Q: A phenylalanine on the target, a bacterial plasmid maintenance system killer protein, offers a binder both a surface to pack against and a backbone hydrogen bond. How does this 88-residue minibinder meet it?

Target: MIKDFKDKGLSELFETGKTSKIDQKMHQRIKVRLDRLEQAASPSDMRLPGFNFHPLSGFNPTRYTVHVNGPWCITFEFLNGDAYNVDFEQYH

Starting binder: MSEKARYFKNVLKGAKRAVKEGLPLLPEDQIKAGDDSDSQQFRFLMLRHADAGRRMRREGATEETKERLDRIAKNIDKIIDKVIKDEQ

A: Every structure and outcome here is a computed prediction, with no experimental confirmation. That residue is target Phe14, and the binder's second helix covers it with Phe44 and Arg48. The third helix reaches the target's N-terminus, Glu15 and Glu38. Each mutant is built on and compared with the reference, meaning the best design so far.

Q: Binder Met56, in helix 2, has no lasting contact with the target. What does M56I do?

A: It is predicted to improve binding, and this mutant becomes the reference. Ile56 makes no lasting contact either, so the interface does not explain the gain.

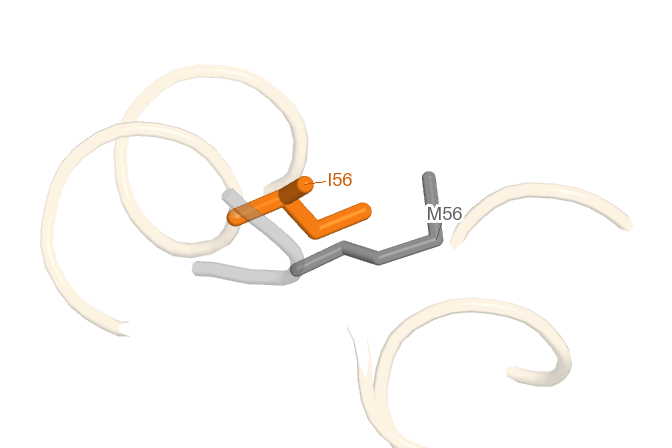
The M56I site, with the old side chain gray and the new one orange; target residues, blue in other close-ups, are too distant to appear. These views use one predicted model apiece and draw its polar contacts as dashes; the text goes by what most predictions agree on, which may be fewer bonds.

Q: In helix 2, Gln41 hydrogen-bonds to the backbone of target Thr16 and lies against Thr16, Gly17 and Lys18. Arg48 rests on target Phe14 and bonds to its backbone. What about Q41R with R48L?

A: The pair is predicted to impair binding severely, and no reliable bound arrangement emerges. Leucine's side chain cannot donate a hydrogen bond, and arginine may be too long for position 41, but their effects cannot be separated.

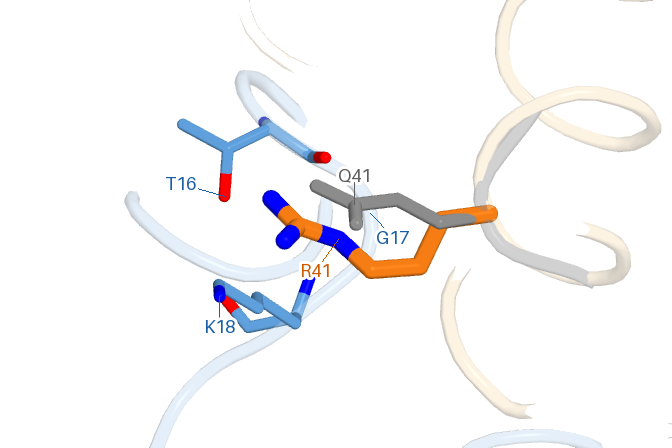
Q41R overlaid on the reference pose, beside target Thr16, Gly17 and Lys18.

Q: Binder Phe44 sits against target Phe14, Gly17 and Lys31, while Arg55 touches target Met1 and bonds to the Glu38 backbone. How do F44K and R55K fare?

A: Together they are predicted to impair binding greatly, leaving the binder's placement uncertain. Trading an aromatic ring for a charge probably costs packing, though the shorter reach of Lys55 may also matter.

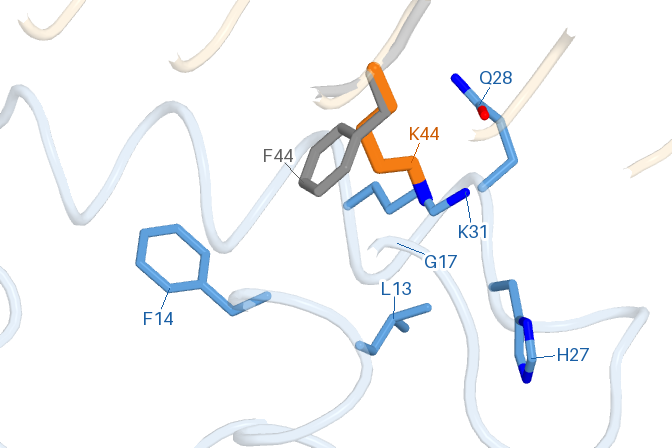
F44K overlaid on the reference pose, near target Phe14, Gly17 and Lys31.

Q: In helix 3, Arg68 touches target Met1, bonds to the Ile2 backbone and forms a salt bridge with Glu38. Arg71 pairs with target Glu15. What happens with R68M and R71F?

A: This mutant is predicted to impair binding sharply. It has no dependable pose, plausibly because neither nonpolar replacement can pair with a glutamate.

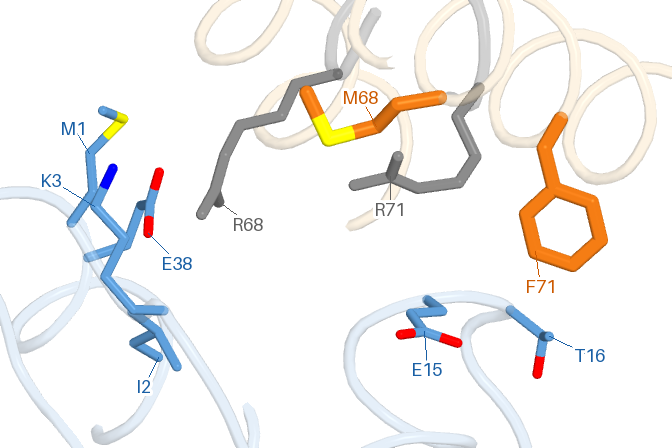
R68M and R71F with target Met1, Ile2, Glu15 and Glu38.

Q: Leu45, in helix 2, leans on target Thr16. And L45F?

A: On its own it is predicted to impair binding heavily, with no clear docking position. The space beside Thr16 may accept leucine but not a larger, rigid ring.

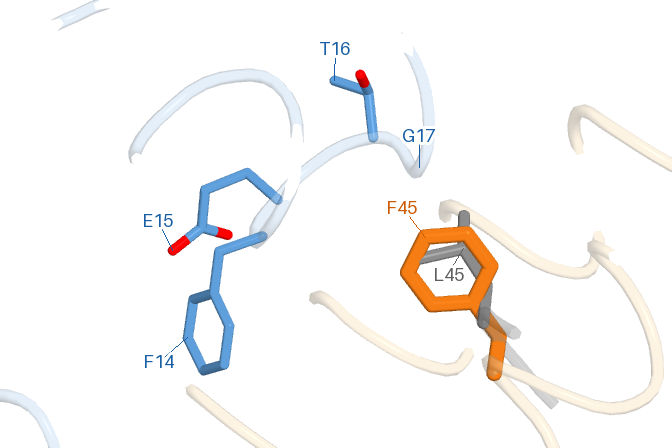
L45F beside target Phe14, Glu15, Thr16 and Gly17.

Q: What if R48W and R55M replace the arginines that bond to the backbone at target Phe14 and Glu38?

A: The substitutions are predicted to impair binding by a wide margin, and the complex is too uncertain to show new contacts. Both remove a positive charge, and bulk alone seems a poor replacement for arginine's flexible reach and hydrogen bonds.

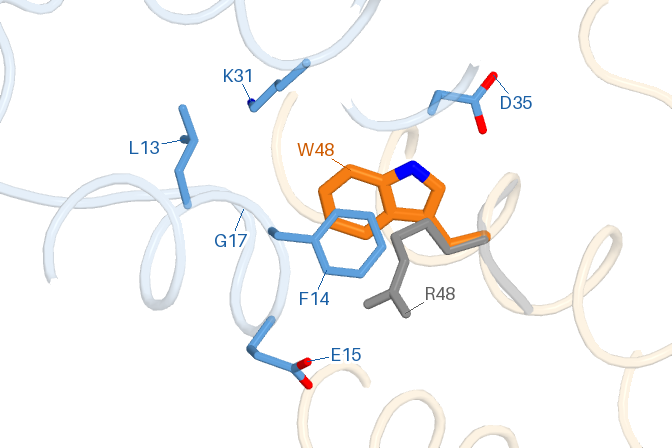
R48W overlaid on the reference pose, near target Phe14, Glu15 and Lys31.

Q: And R55E alone, at the position touching target Met1 and Glu38?

A: Reversing that charge is predicted to impair binding drastically. No trustworthy pose remains, but a likely reason is repulsion between the new carboxylate and target Glu38. The reference still carries only M56I.

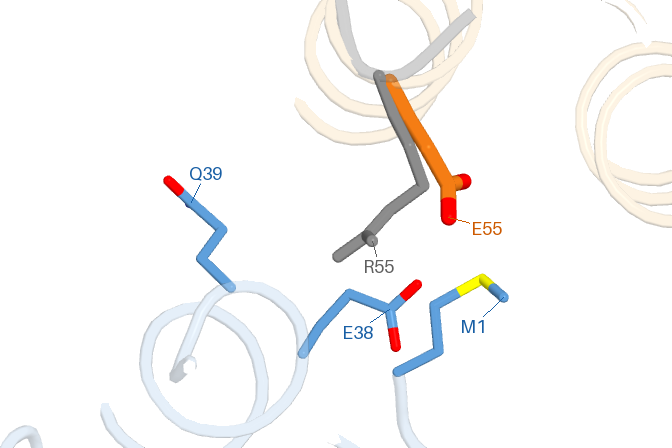
R55E overlaid on the reference pose, with target Met1, Glu38 and Gln39.

Q: Asp51, in helix 2, hydrogen-bonds to target Gln39 and lies near target Asp35. Its neighbor Ala52 has no stable contact. What do D51N and A52L do?

A: They are predicted to improve binding, and both enter the reference. Asn51 hydrogen-bonds to Asp35 and rests against Gln39, while Leu52 grazes target Met1. Elsewhere, binder Arg55 loses its bond to the Glu38 backbone, and Arg68 comes near the like-charged target Lys3. Turning a repulsion between acids into a hydrogen bond is the likeliest benefit, although Leu52 may contribute.

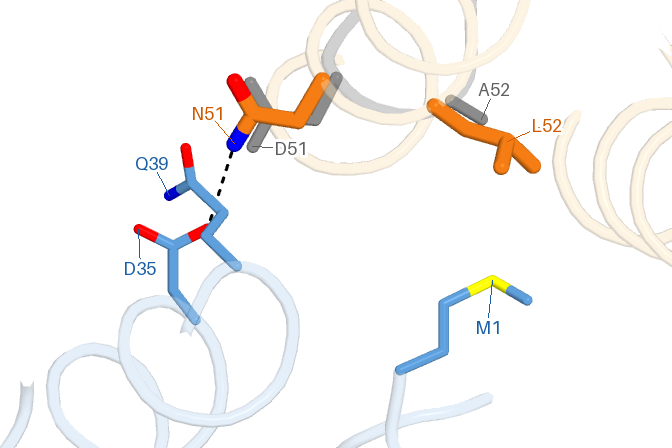
D51N and A52L with target Met1, Asp35 and Gln39.

Q: Glu64, in helix 3, touches target Met1 and forms a salt bridge with Lys3. Suppose E64F comes with R68E, replacing the arginine that holds target Met1, Ile2 and Glu38?

A: That combination is predicted to impair binding severely, and the binder cannot be placed with confidence. Neither salt bridge can survive, and Glu68 would presumably face another acid in Glu38.

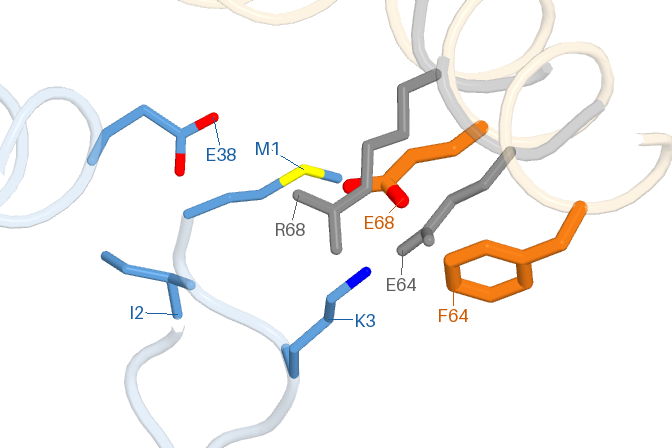
E64F and R68E with target Met1, Ile2, Lys3 and Glu38.

Q: Neither Tyr7 in helix 1 nor Leu47 in helix 2 keeps contact with the target. What comes of Y7F and L47I?

A: These are predicted to improve binding and are carried forward. Phe7 stays off the target, and Ile47 only brushes target Asp35. The contacts offer little explanation, though an effect on the binder's own packing is possible.

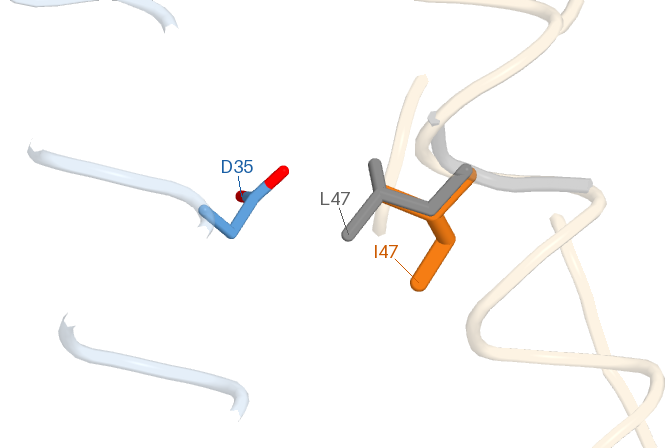
L47I beside target Asp35.

Q: How about I47K at that light contact with Asp35, plus R48Y at the arginine bonded to target Phe14?

A: The mutant is predicted to impair binding greatly and yields no credible pose. Tyrosine may be unable to reproduce the backbone bond, consistent with the other Arg48 replacements, but Lys47 could share the blame.

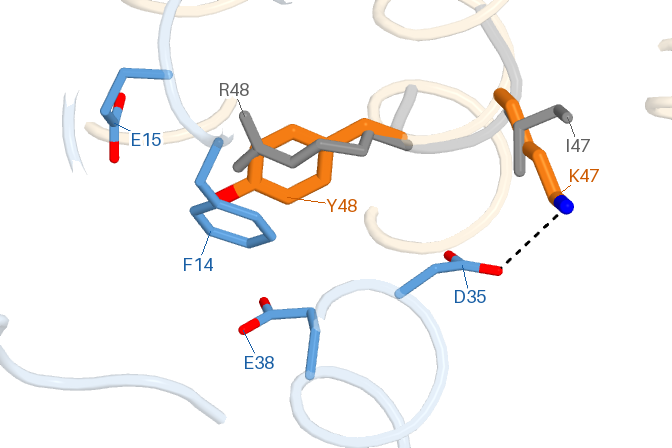
I47K and R48Y with target Phe14, Glu15, Asp35 and Glu38.

Q: What does R68E do by itself, given that arginine's ties to target Met1, Ile2 and Glu38 and its closeness to Lys3?

A: It is predicted to impair binding strongly. Glu68 merely skims Met1, with no bond to Ile2 or bridge to Glu38. Binder Glu64 gains packing against Lys3, but Arg71 loses its bridge to target Glu15. Arginine's partnerships here apparently outweigh any repulsion from Lys3.

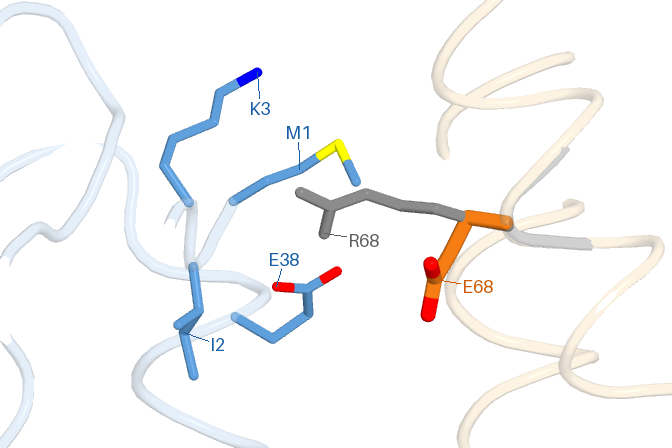
R68E with target Met1, Ile2, Lys3 and Glu38.

Q: Glu28, in a binder loop, forms a salt bridge with target Arg36 and sits near Asp35. Gln40, in helix 2, just grazes target Gln28 and Lys31. What about E28D and Q40N?

A: Shortening both is predicted to impair binding sharply, and the binder shifts. Asp28 has no lasting contact, and Asn40 only brushes Lys31. Binder Asp36 now meets target Lys18 and His27, and Glu64 lies against Lys3, while Asn51 leaves Gln39. The lost salt bridge could matter, but so could the change at position 40.

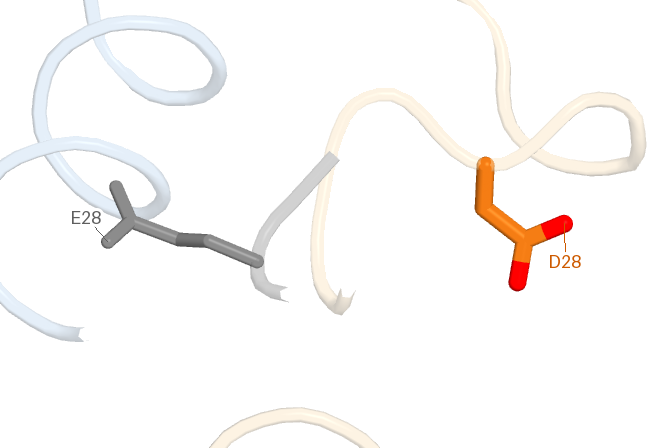
E28D with the reference binder overlaid on the new pose, and no target residue near enough to draw.

Q: Then what of Q40N alone, where glutamine lightly touches target Gln28 and Lys31?

A: It too is predicted to impair binding sharply, so E28D is not needed for a large loss. The pose again shifts, with Asn40 skimming Lys31. Binder Glu28 and Arg68 even lose their like-charge neighbors, so the contacts do not account for the result.

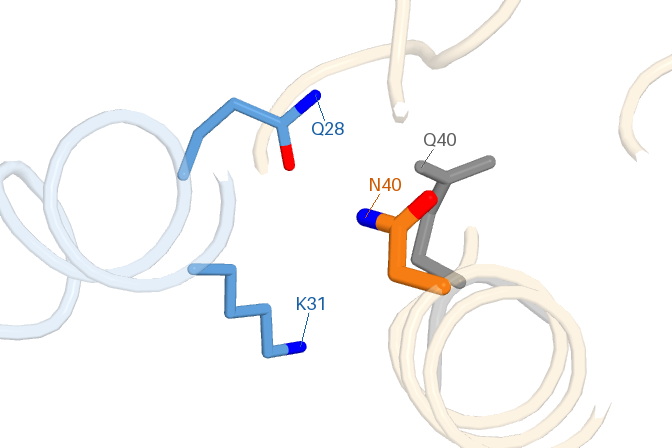
Q40N with target Gln28 and Lys31.

Q: How do E28H and R68M fare, replacing the salt-bridge partners of target Arg36 and Glu38?

A: They are predicted to impair binding, though less than R68E. His28 makes no stable contact, and Met68 retains only the packing against target Met1. Keeping that packing without adding an acid may soften the loss of the polar contacts.

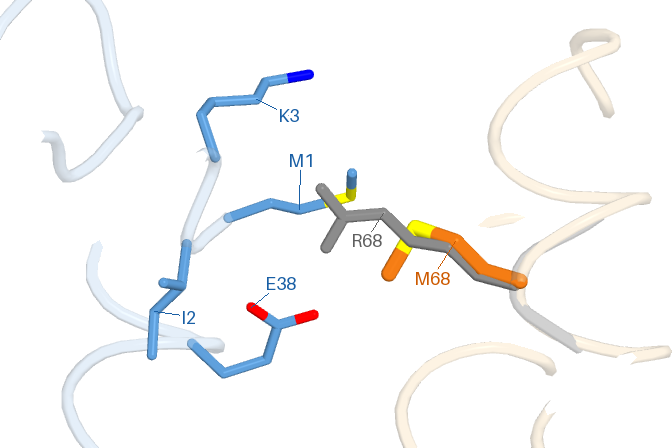
R68M with target Met1, Ile2, Lys3 and Glu38.

Q: And R48F with R68N, at the arginines that bond to the backbone of target Phe14 and Ile2?

A: This pairing is predicted to impair binding heavily, with no reliable placement. A phenyl ring cannot donate the hydrogen bond, and asparagine is uncharged and probably too short to span Ile2 and Glu38.

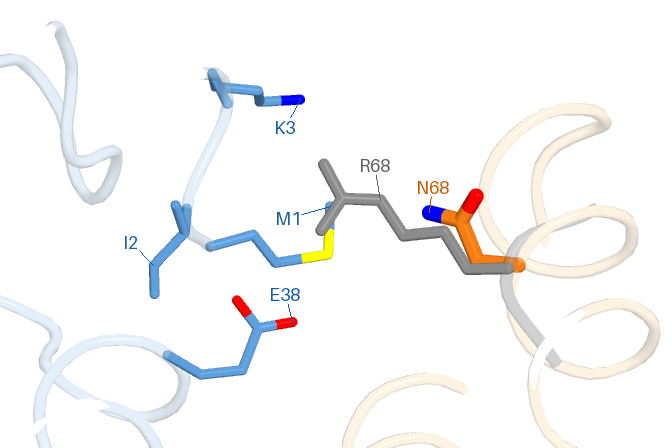
R68N overlaid on the reference pose, with target Met1, Ile2, Lys3 and Glu38.

Q: F44Y adds a hydroxyl to the ring lying against target Phe14, Gly17 and Lys31. What follows?

A: The substitution is predicted to impair binding and is not kept. Tyr44 still touches Gly17 and Lys31, but exchanges packing against Phe14 for a bond to its backbone. Binder Glu64 gains packing against Lys3, while Asn51 loses both Asp35 and Gln39. Accommodating the hydroxyl may disturb contacts farther along the helix.

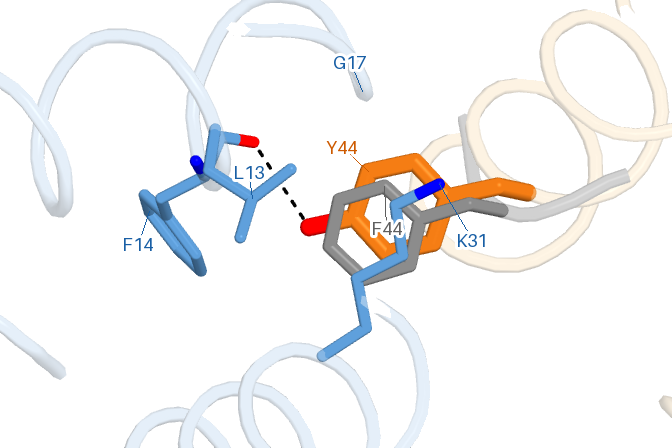
F44Y with target Leu13, Phe14, Gly17 and Lys31.

Q: Which design is best overall?

A: The one carrying Y7F, L47I, D51N, A52L and M56I. Together these are predicted to improve binding greatly over the start, and the interface is modelled with confidence.

Final binder: MSEKARFFKNVLKGAKRAVKEGLPLLPEDQIKAGDDSDSQQFRFLMIRHANLGRRIRREGATEETKERLDRIAKNIDKIIDKVIKDEQ

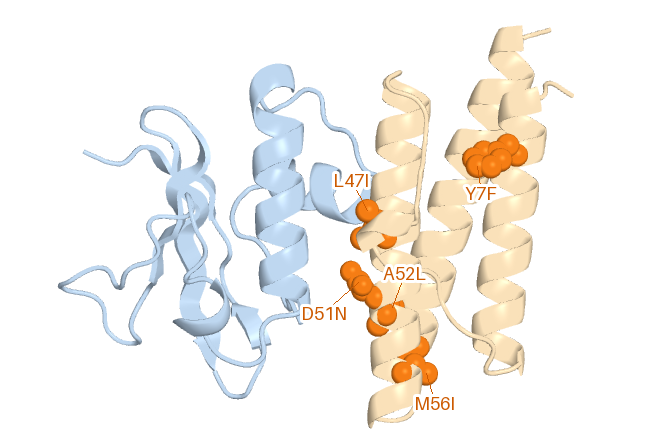
The whole final complex, with the target pale blue, the binder pale orange and side chains that differ from the start as orange spheres.

Q: So what does this target want from a binder?

A: On helix 2, the predictions favor Phe44 against target Phe14, Leu45 against Thr16, and hydrogen bonds from Gln41 and Arg48 to the target backbone. They also favor neutral Asn51 beside target Asp35, Arg55 by Met1, and glutamine over asparagine at position 40.

On helix 3, the favored design has Arg68 joining target Met1, Ile2 and Glu38, Glu64 pairing with Lys3, and Arg71 and Asn75 holding Glu15. Loop residue Glu28 pairs with target Arg36. The evidence for binder positions 28, 41, 48, 51, 64 and 71 comes from paired substitutions, and that for Asn75 from contacts alone.

The predictions argue against acids at binder positions 55 and 68, a phenyl ring at 45, a hydroxyl on the ring at 44, and trading the interface arginines for nonpolar or aromatic side chains.